A glutamine on a loop of the target, a putative acetyltransferase from Clostridium, meets several side chains of the nanobody binder examined here. The site also takes in strands, a helix and the target's C-terminal tail.

Target sequence: MVNLKEGNHKFYLGDNEEDMKAVVTYVDGGEDTIILNHTYVSKELRGQNIGAQLVKKVVDFARENDKKVIPQCWFAEDEFNAHKEYQDVLYK

Starting nanobody: QLQLVESGGGLVQAGGSLRLSCTASGSTSLMGWFRQGPGKEREFVAVIRVRSGRTYYVDSVKGRFTISRDNAKNTLYLQMNSLKSEDTAVYYCAAIPDYYDTRFYWGKGTRVTVSS

Backbone model:
Amino acid sequence: MVNLKEGNHKFYLGDNEEDMKAVVTYVDGGEDTIILNHTYVSKELRGQNIGAQLVKKVVDFARENDKKVIPQCWFAEDEFNAHKEYQDVLYK
Amino acid sequence: QLQLVESGGGLVQAGGSLRLSCTASGSTSLMGWFRQGPGKEREFVAVIRVRSGRTYYVDSVKGRFTISRDNAKNTLYLQMNSLKSEDTAVYYCAAIPDYYDTRFYWGKGTRVTVSS
């Protein structure tokens, strides 16, 4: 599992927030809710399961901070559908 | 500064329909509807990604509410069918100008009252 850096409402791979090769972003959706609104993985990193690790990082963050997640991008929605263990943080 | 202006709220009988509108003063990447019922916190209702049209709804409104957009008018809609008393709330339009923005901009809200 790669070491993801924490940025402002994001987790990413890259040198800094202006040169990210992979990223997941979220926005506040209420007091205890976040909306996972964007995932991106650069072409050179595709096929290495980085997108799934990004979504997992948001799930772990939500658990640690007592938040629920709205998976607004298609990749994140697919990941939540495929993982029973993510359902404890899914906003219903 | 992005500005959002809602309209379309009002009094409606249970089982009825209502359509809310929200016009944005500038570009948006994500738009949505939230609501705050009596004595409750503001809660998520629906969101639409402007570019792809992909939507997400809270379970309690699936099949009854439809979020949509008119790109030419920069206007967000919420079609609310089969309304129930529990849908009574102030409905807020929300938007994010750029998907890297970290917070929603909010409208002032439009009140919806569903009577039995």

The structures are computer models, and every effect on binding is predicted from them rather than measured. Numbering runs sequentially along each chain, not by an antibody scheme. Each candidate makes one or more substitutions in the binder, starting from the best design so far.

## Candidate 1

Q: Does Val47His give stronger binding than the starting design?

A: No, predicted binding weakens greatly. Binder Val47 rests against the loop glutamine, target Gln72, and with histidine no reliable complex emerges. A larger, polar ring probably fits this space poorly.

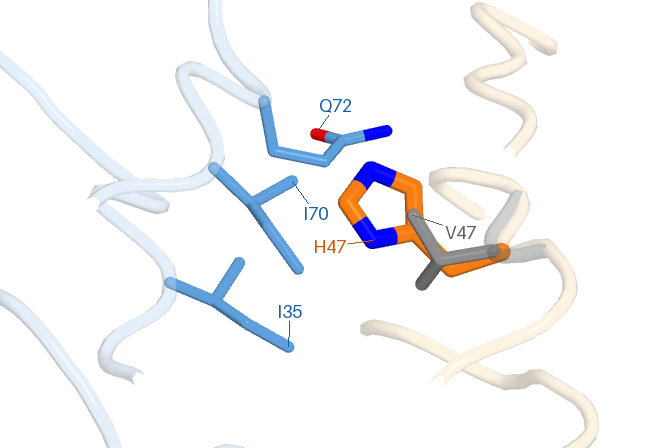
Val47His overlaid on the earlier pose, with the old side chain gray, the new one orange, and target Ile35, Ile70 and Gln72 blue. Here and below, any dashes link polar atoms that lie close in one sampled model; some don't hold up in repeat predictions, and the text doesn't count them.

## Candidate 2

Q: How does Ile96Leu change affinity for the target?

A: It raises predicted affinity and is carried forward. Both side chains touch Val27 on a target strand, so the contacts alone do not explain the gain. Leucine, branching farther from the backbone, may settle more comfortably.

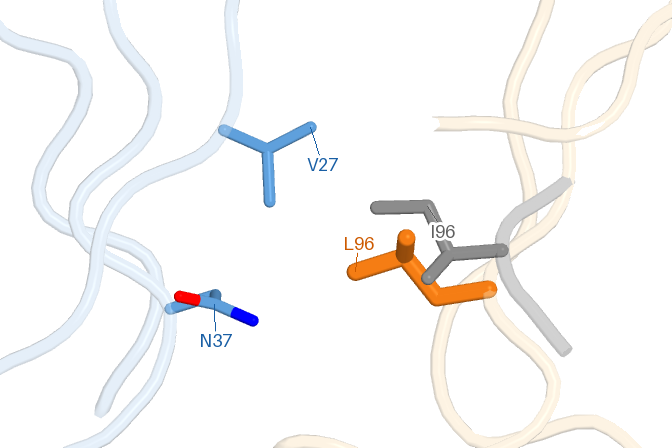
Ile96Leu with target Val27 and Asn37.

## Candidate 3

Q: Is the Arg103Tyr and Phe104Lys candidate a poorer binder than the best design so far?

A: Yes, it is predicted to be far poorer, and its placement is uncertain. Binder Arg103 only grazes target Val27, whereas binder Phe104 covers target Val27 and Ile35. Putting a charge on that hydrophobic patch is the likelier problem, though the substitutions are not separated.

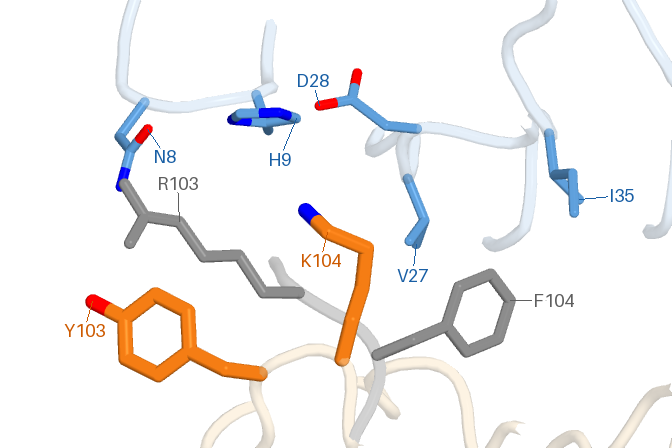
Arg103Tyr and Phe104Lys overlaid on the earlier pose, with target His9, Val27 and Ile35.

## Candidate 4

Q: How does Arg49Thr affect the thermodynamic favourability of binding?

A: Computed favourability drops sharply. Binder Arg49 hydrogen-bonds to the backbone of target Asn37 and Gln72, and the threonine candidate finds no convincing bound arrangement. In this sequence, the shorter side chain apparently cannot stand in for arginine.

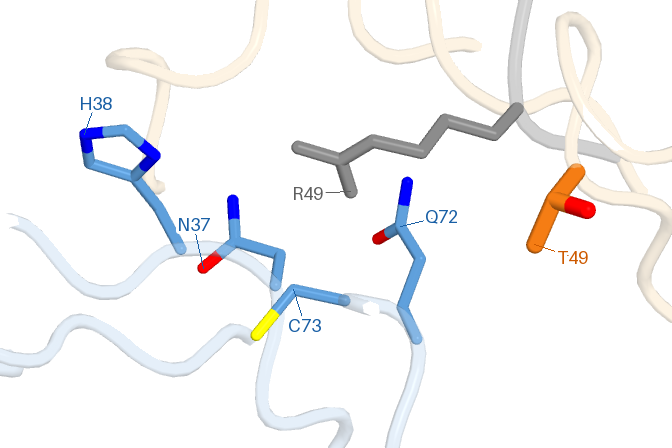
Arg49Thr with target Asn37, His38, Gln72 and Cys73.

## Candidate 5

Q: Where does Val47Lys with Tyr99Asp stand relative to the best design so far?

A: Far behind in predicted binding, with no dependable pose. Before the change, binder Val47 touches target Gln72, while binder Tyr99 lies against target His38 and bonds through its backbone to Asn37. Charged groups are costly to bury, so either substitution could be responsible.

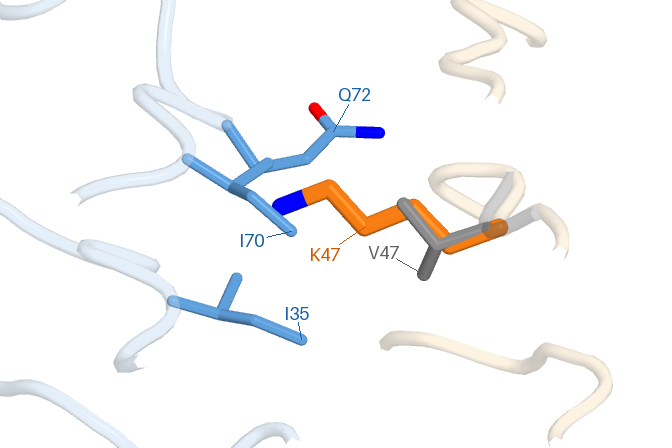
Val47Lys overlaid on the earlier pose, with target Ile35, Ile70 and Gln72.

## Candidate 6

Q: Does Phe104Leu bring about stronger binding?

A: No; predicted binding roughly matches the best design so far, which keeps phenylalanine. Leucine holds on to target Val27 but loses Ile35, which binder Leu30 now touches. A smaller hydrophobic residue seems adequate, perhaps because of that compensation.

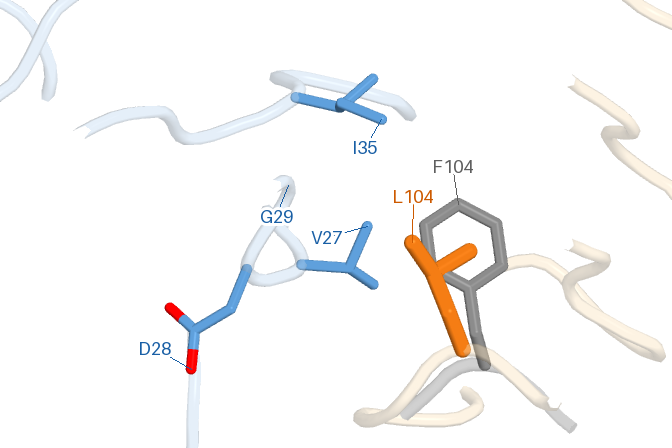
Phe104Leu with target Val27, Asp28, Gly29 and Ile35.

## Candidate 7

Q: How do Tyr56Leu and Leu96Phe together change affinity?

A: They lower predicted affinity greatly and leave the binding mode unresolved. Binder Tyr56 lies against target Ile70 and Pro71 and hydrogen-bonds to the backbone of Tyr91, which a leucine side chain cannot do. Phenylalanine may also crowd target Val27, so the cause remains open.

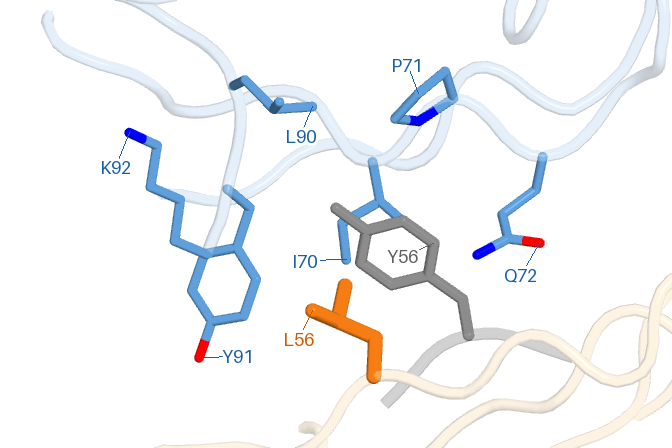
Tyr56Leu with target Ile70, Pro71 and Tyr91.

## Candidate 8

Q: Is the Arg54Met candidate a poorer binder than the best design so far?

A: No, it is predicted to bind better and is carried forward. Binder Arg54 touches Trp74 and forms a salt bridge with Glu77, both on the target helix. Methionine gives up the salt bridge, keeps the backbone hydrogen bond to target Gln72, and nestles against Gln72, Cys73, Trp74 and Glu77. Broader packing seems to outweigh the charge pair.

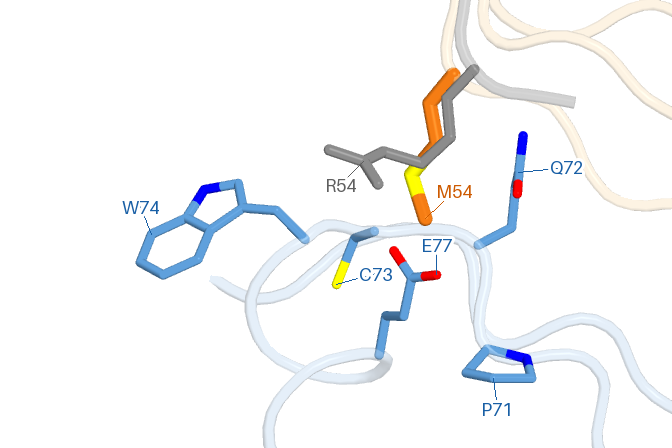
Arg54Met with target Gln72, Cys73, Trp74 and Glu77.

## Candidate 9

Q: How is the favourability of binding affected by Met54Val?

A: It falls steeply in the prediction. The backbone bond to target Gln72 survives, but all of methionine's packing disappears. Valine is hydrophobic too, which suggests that this position needs reach.

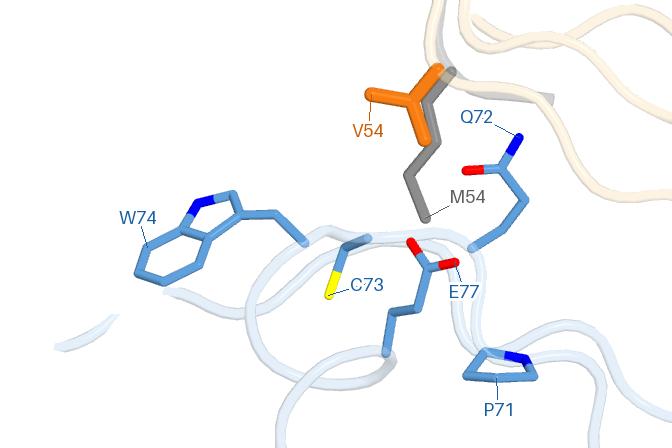
Met54Val with target Gln72, Cys73, Trp74 and Glu77.

## Candidate 10

Q: Where does Arg49Thr stand now that the binder carries Met54?

A: Far behind the best design so far in predicted binding. Arginine's bonds to the backbone of target Asn37 and Gln72 are again removed, and no trustworthy complex results. The added packing at the helix apparently does not compensate.

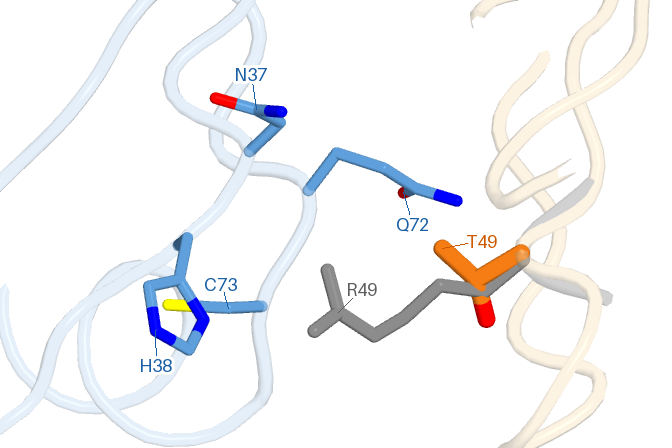
Arg49Thr overlaid on the earlier pose, with target Asn37, His38, Gln72 and Cys73.

## Candidate 11

Q: Do Tyr56Arg and Tyr100Lys together strengthen binding?

A: No, modelled binding weakens. Binder Arg56 still touches target Ile70 and Pro71, but trades the bond to Tyr91 for a salt bridge with Glu77. Binder Tyr100 touches target Thr25 and His38 and hydrogen-bonds to the latter, whereas lysine finds no lasting partner. Either loss may matter.

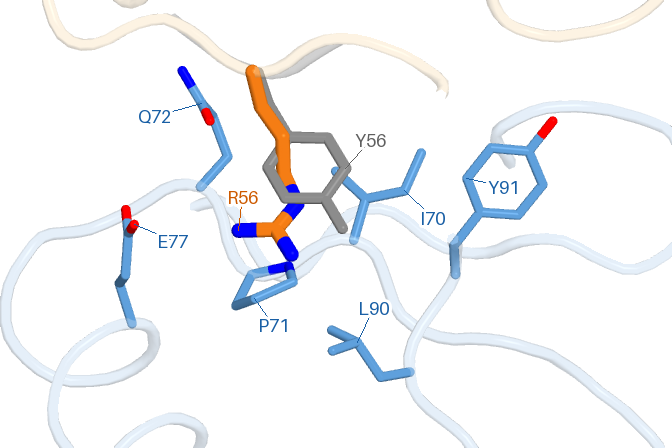
Tyr56Arg with target Ile70, Pro71, Glu77 and Tyr91.

## Candidate 12

Q: How does Arg103Val change affinity?

A: It is expected to lower it. Binder Arg103 merely brushes target Val27, and valine makes no persistent contact. So small a difference does not readily explain the decline.

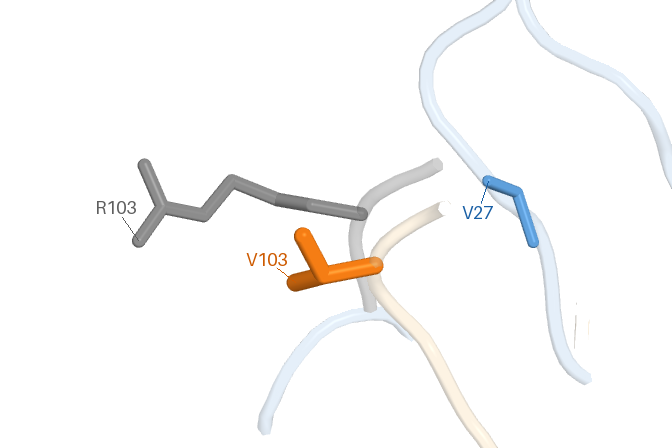
Arg103Val with target Val27.

## Candidate 13

Q: Does Arg49Thr with Arg51Ser make a poorer binder than the best design so far?

A: No, it is predicted to make a far better one, and both substitutions are kept. Binder Thr49 hydrogen-bonds to target Gln72, giving up arginine's link to Asn37. Neither residue at binder position 51 steadily touches the target. Elsewhere, binder Tyr100 gains target Val23, while binder Leu30 leaves target Gln72.

Only Arg51Ser distinguishes this from candidate 10, so the effect of threonine appears to depend on it, perhaps through a change in loop shape. Serine is never tried alone, so whether threonine adds anything itself is unknown.

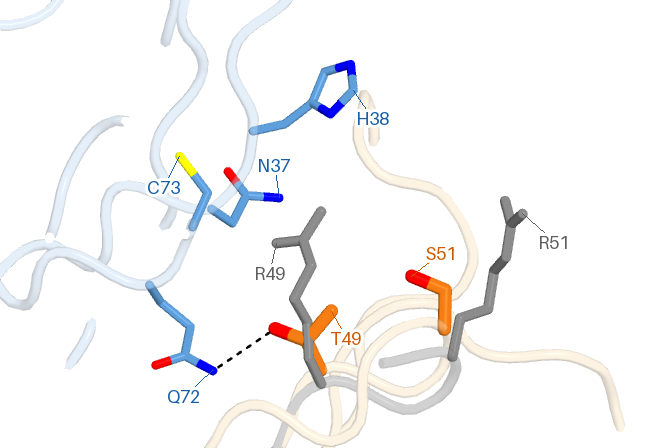
Arg49Thr and Arg51Ser with target Asn37, His38, Gln72 and Cys73.

## Candidate 14

Q: How do Val47Ile and Tyr56Arg affect the favourability of binding?

A: Computed favourability goes down. Binder Ile47 keeps target Gln72 and adds Ile35, while binder Arg56 again exchanges the bond to target Tyr91 for a salt bridge with Glu77. Tyr56Arg is shared with candidate 11, which makes it a suspect, though it is never isolated.

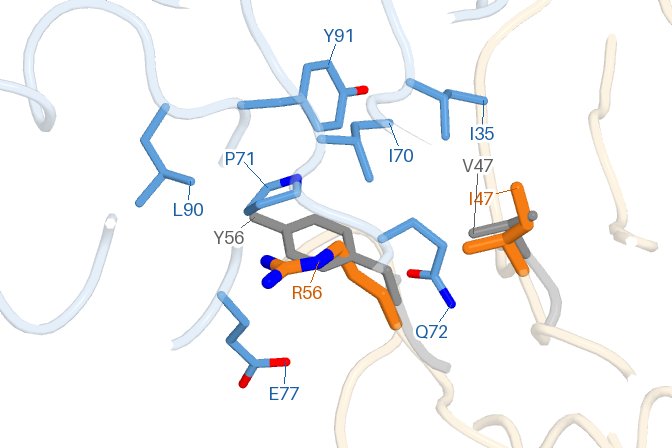
Val47Ile and Tyr56Arg with target Ile35, Gln72, Glu77 and Tyr91.

## Candidate 15

Q: Where does Tyr99His with Phe104Gly stand against the best design so far?

A: Far behind in expected binding, and the binder cannot be placed with confidence. Glycine removes the ring covering target Val27 and Ile35, while histidine may disturb the contacts with target Asn37 and His38. Their shares of the damage are unknown.

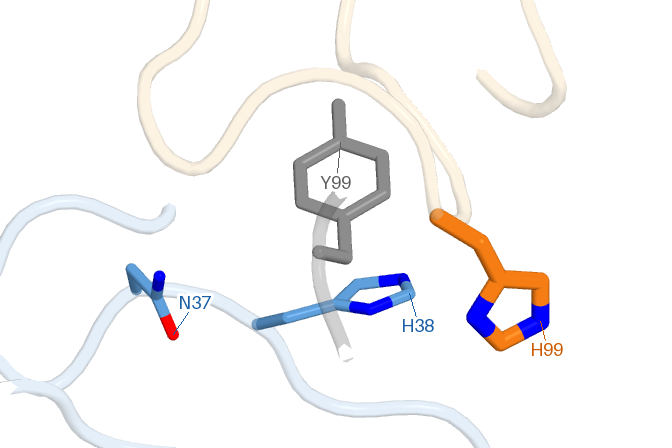
Tyr99His with target Asn37 and His38.

## Candidate 16

Q: Do Ser52Gly and Tyr56Thr bring about stronger binding?

A: No, predicted binding is much weaker. Glycine loses serine's faint touch on target Trp74. Binder Thr56 keeps target Ile70 and bonds to Gln72, but no longer reaches Pro71 or Tyr91. Hydrogen bonds from binder Thr49 to target Gln72 and from binder Asp59 to target Lys92 also vanish, although binder Tyr100 gains one to target His38. The pair seems to shift the wider interface.

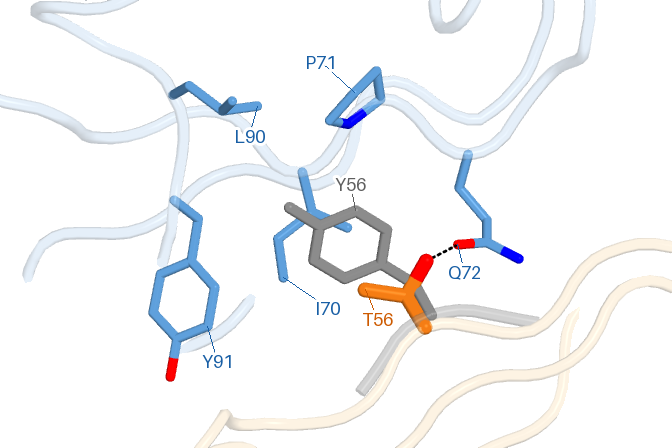
Tyr56Thr with target Ile70, Pro71, Gln72 and Tyr91.

## What the target wants

The best design overall is candidate 13, which carries Arg49Thr, Arg51Ser, Arg54Met and Ile96Leu. Its interface is confidently modelled, and it is predicted to bind far better than the start.

Final nanobody: QLQLVESGGGLVQAGGSLRLSCTASGSTSLMGWFRQGPGKEREFVAVITVSSGMTYYVDSVKGRFTISRDNAKNTLYLQMNSLKSEDTAVYYCAALPDYYDTRFYWGKGTRVTVSS

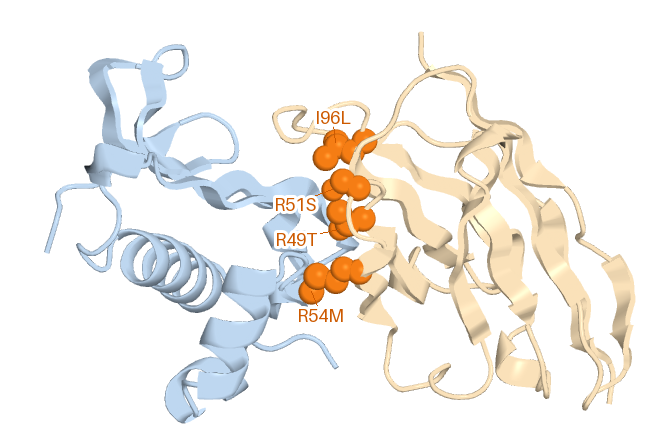
The whole final complex, with the target pale blue, the binder pale orange and side chains that differ from the start as orange spheres.

The predictions favour hydrophobic cover for the target strands: leucine at binder position 96 and phenylalanine or leucine at 104, all meeting target Val27. Along target Gln72 to Glu77, they favour a long, flexible, uncharged side chain at binder position 54, with methionine ahead of arginine and far ahead of valine. Target Gln72 is also met by the binder's compact Val47 and by Thr49, which is favoured only alongside Ser51.

The binder's tyrosines seem worth keeping, although that evidence comes from paired substitutions. Tyr56 joins target Ile70 and Pro71 to the tail, and Tyr99 and Tyr100 both meet target His38. The predictions argue against histidine at binder position 47 and valine at 103 and, less certainly, against charge at 47, 99 or 104 and against stripping the side chain from 104. A salt bridge to target Glu77 appears a poor trade for broad packing or a well-placed hydrogen bond.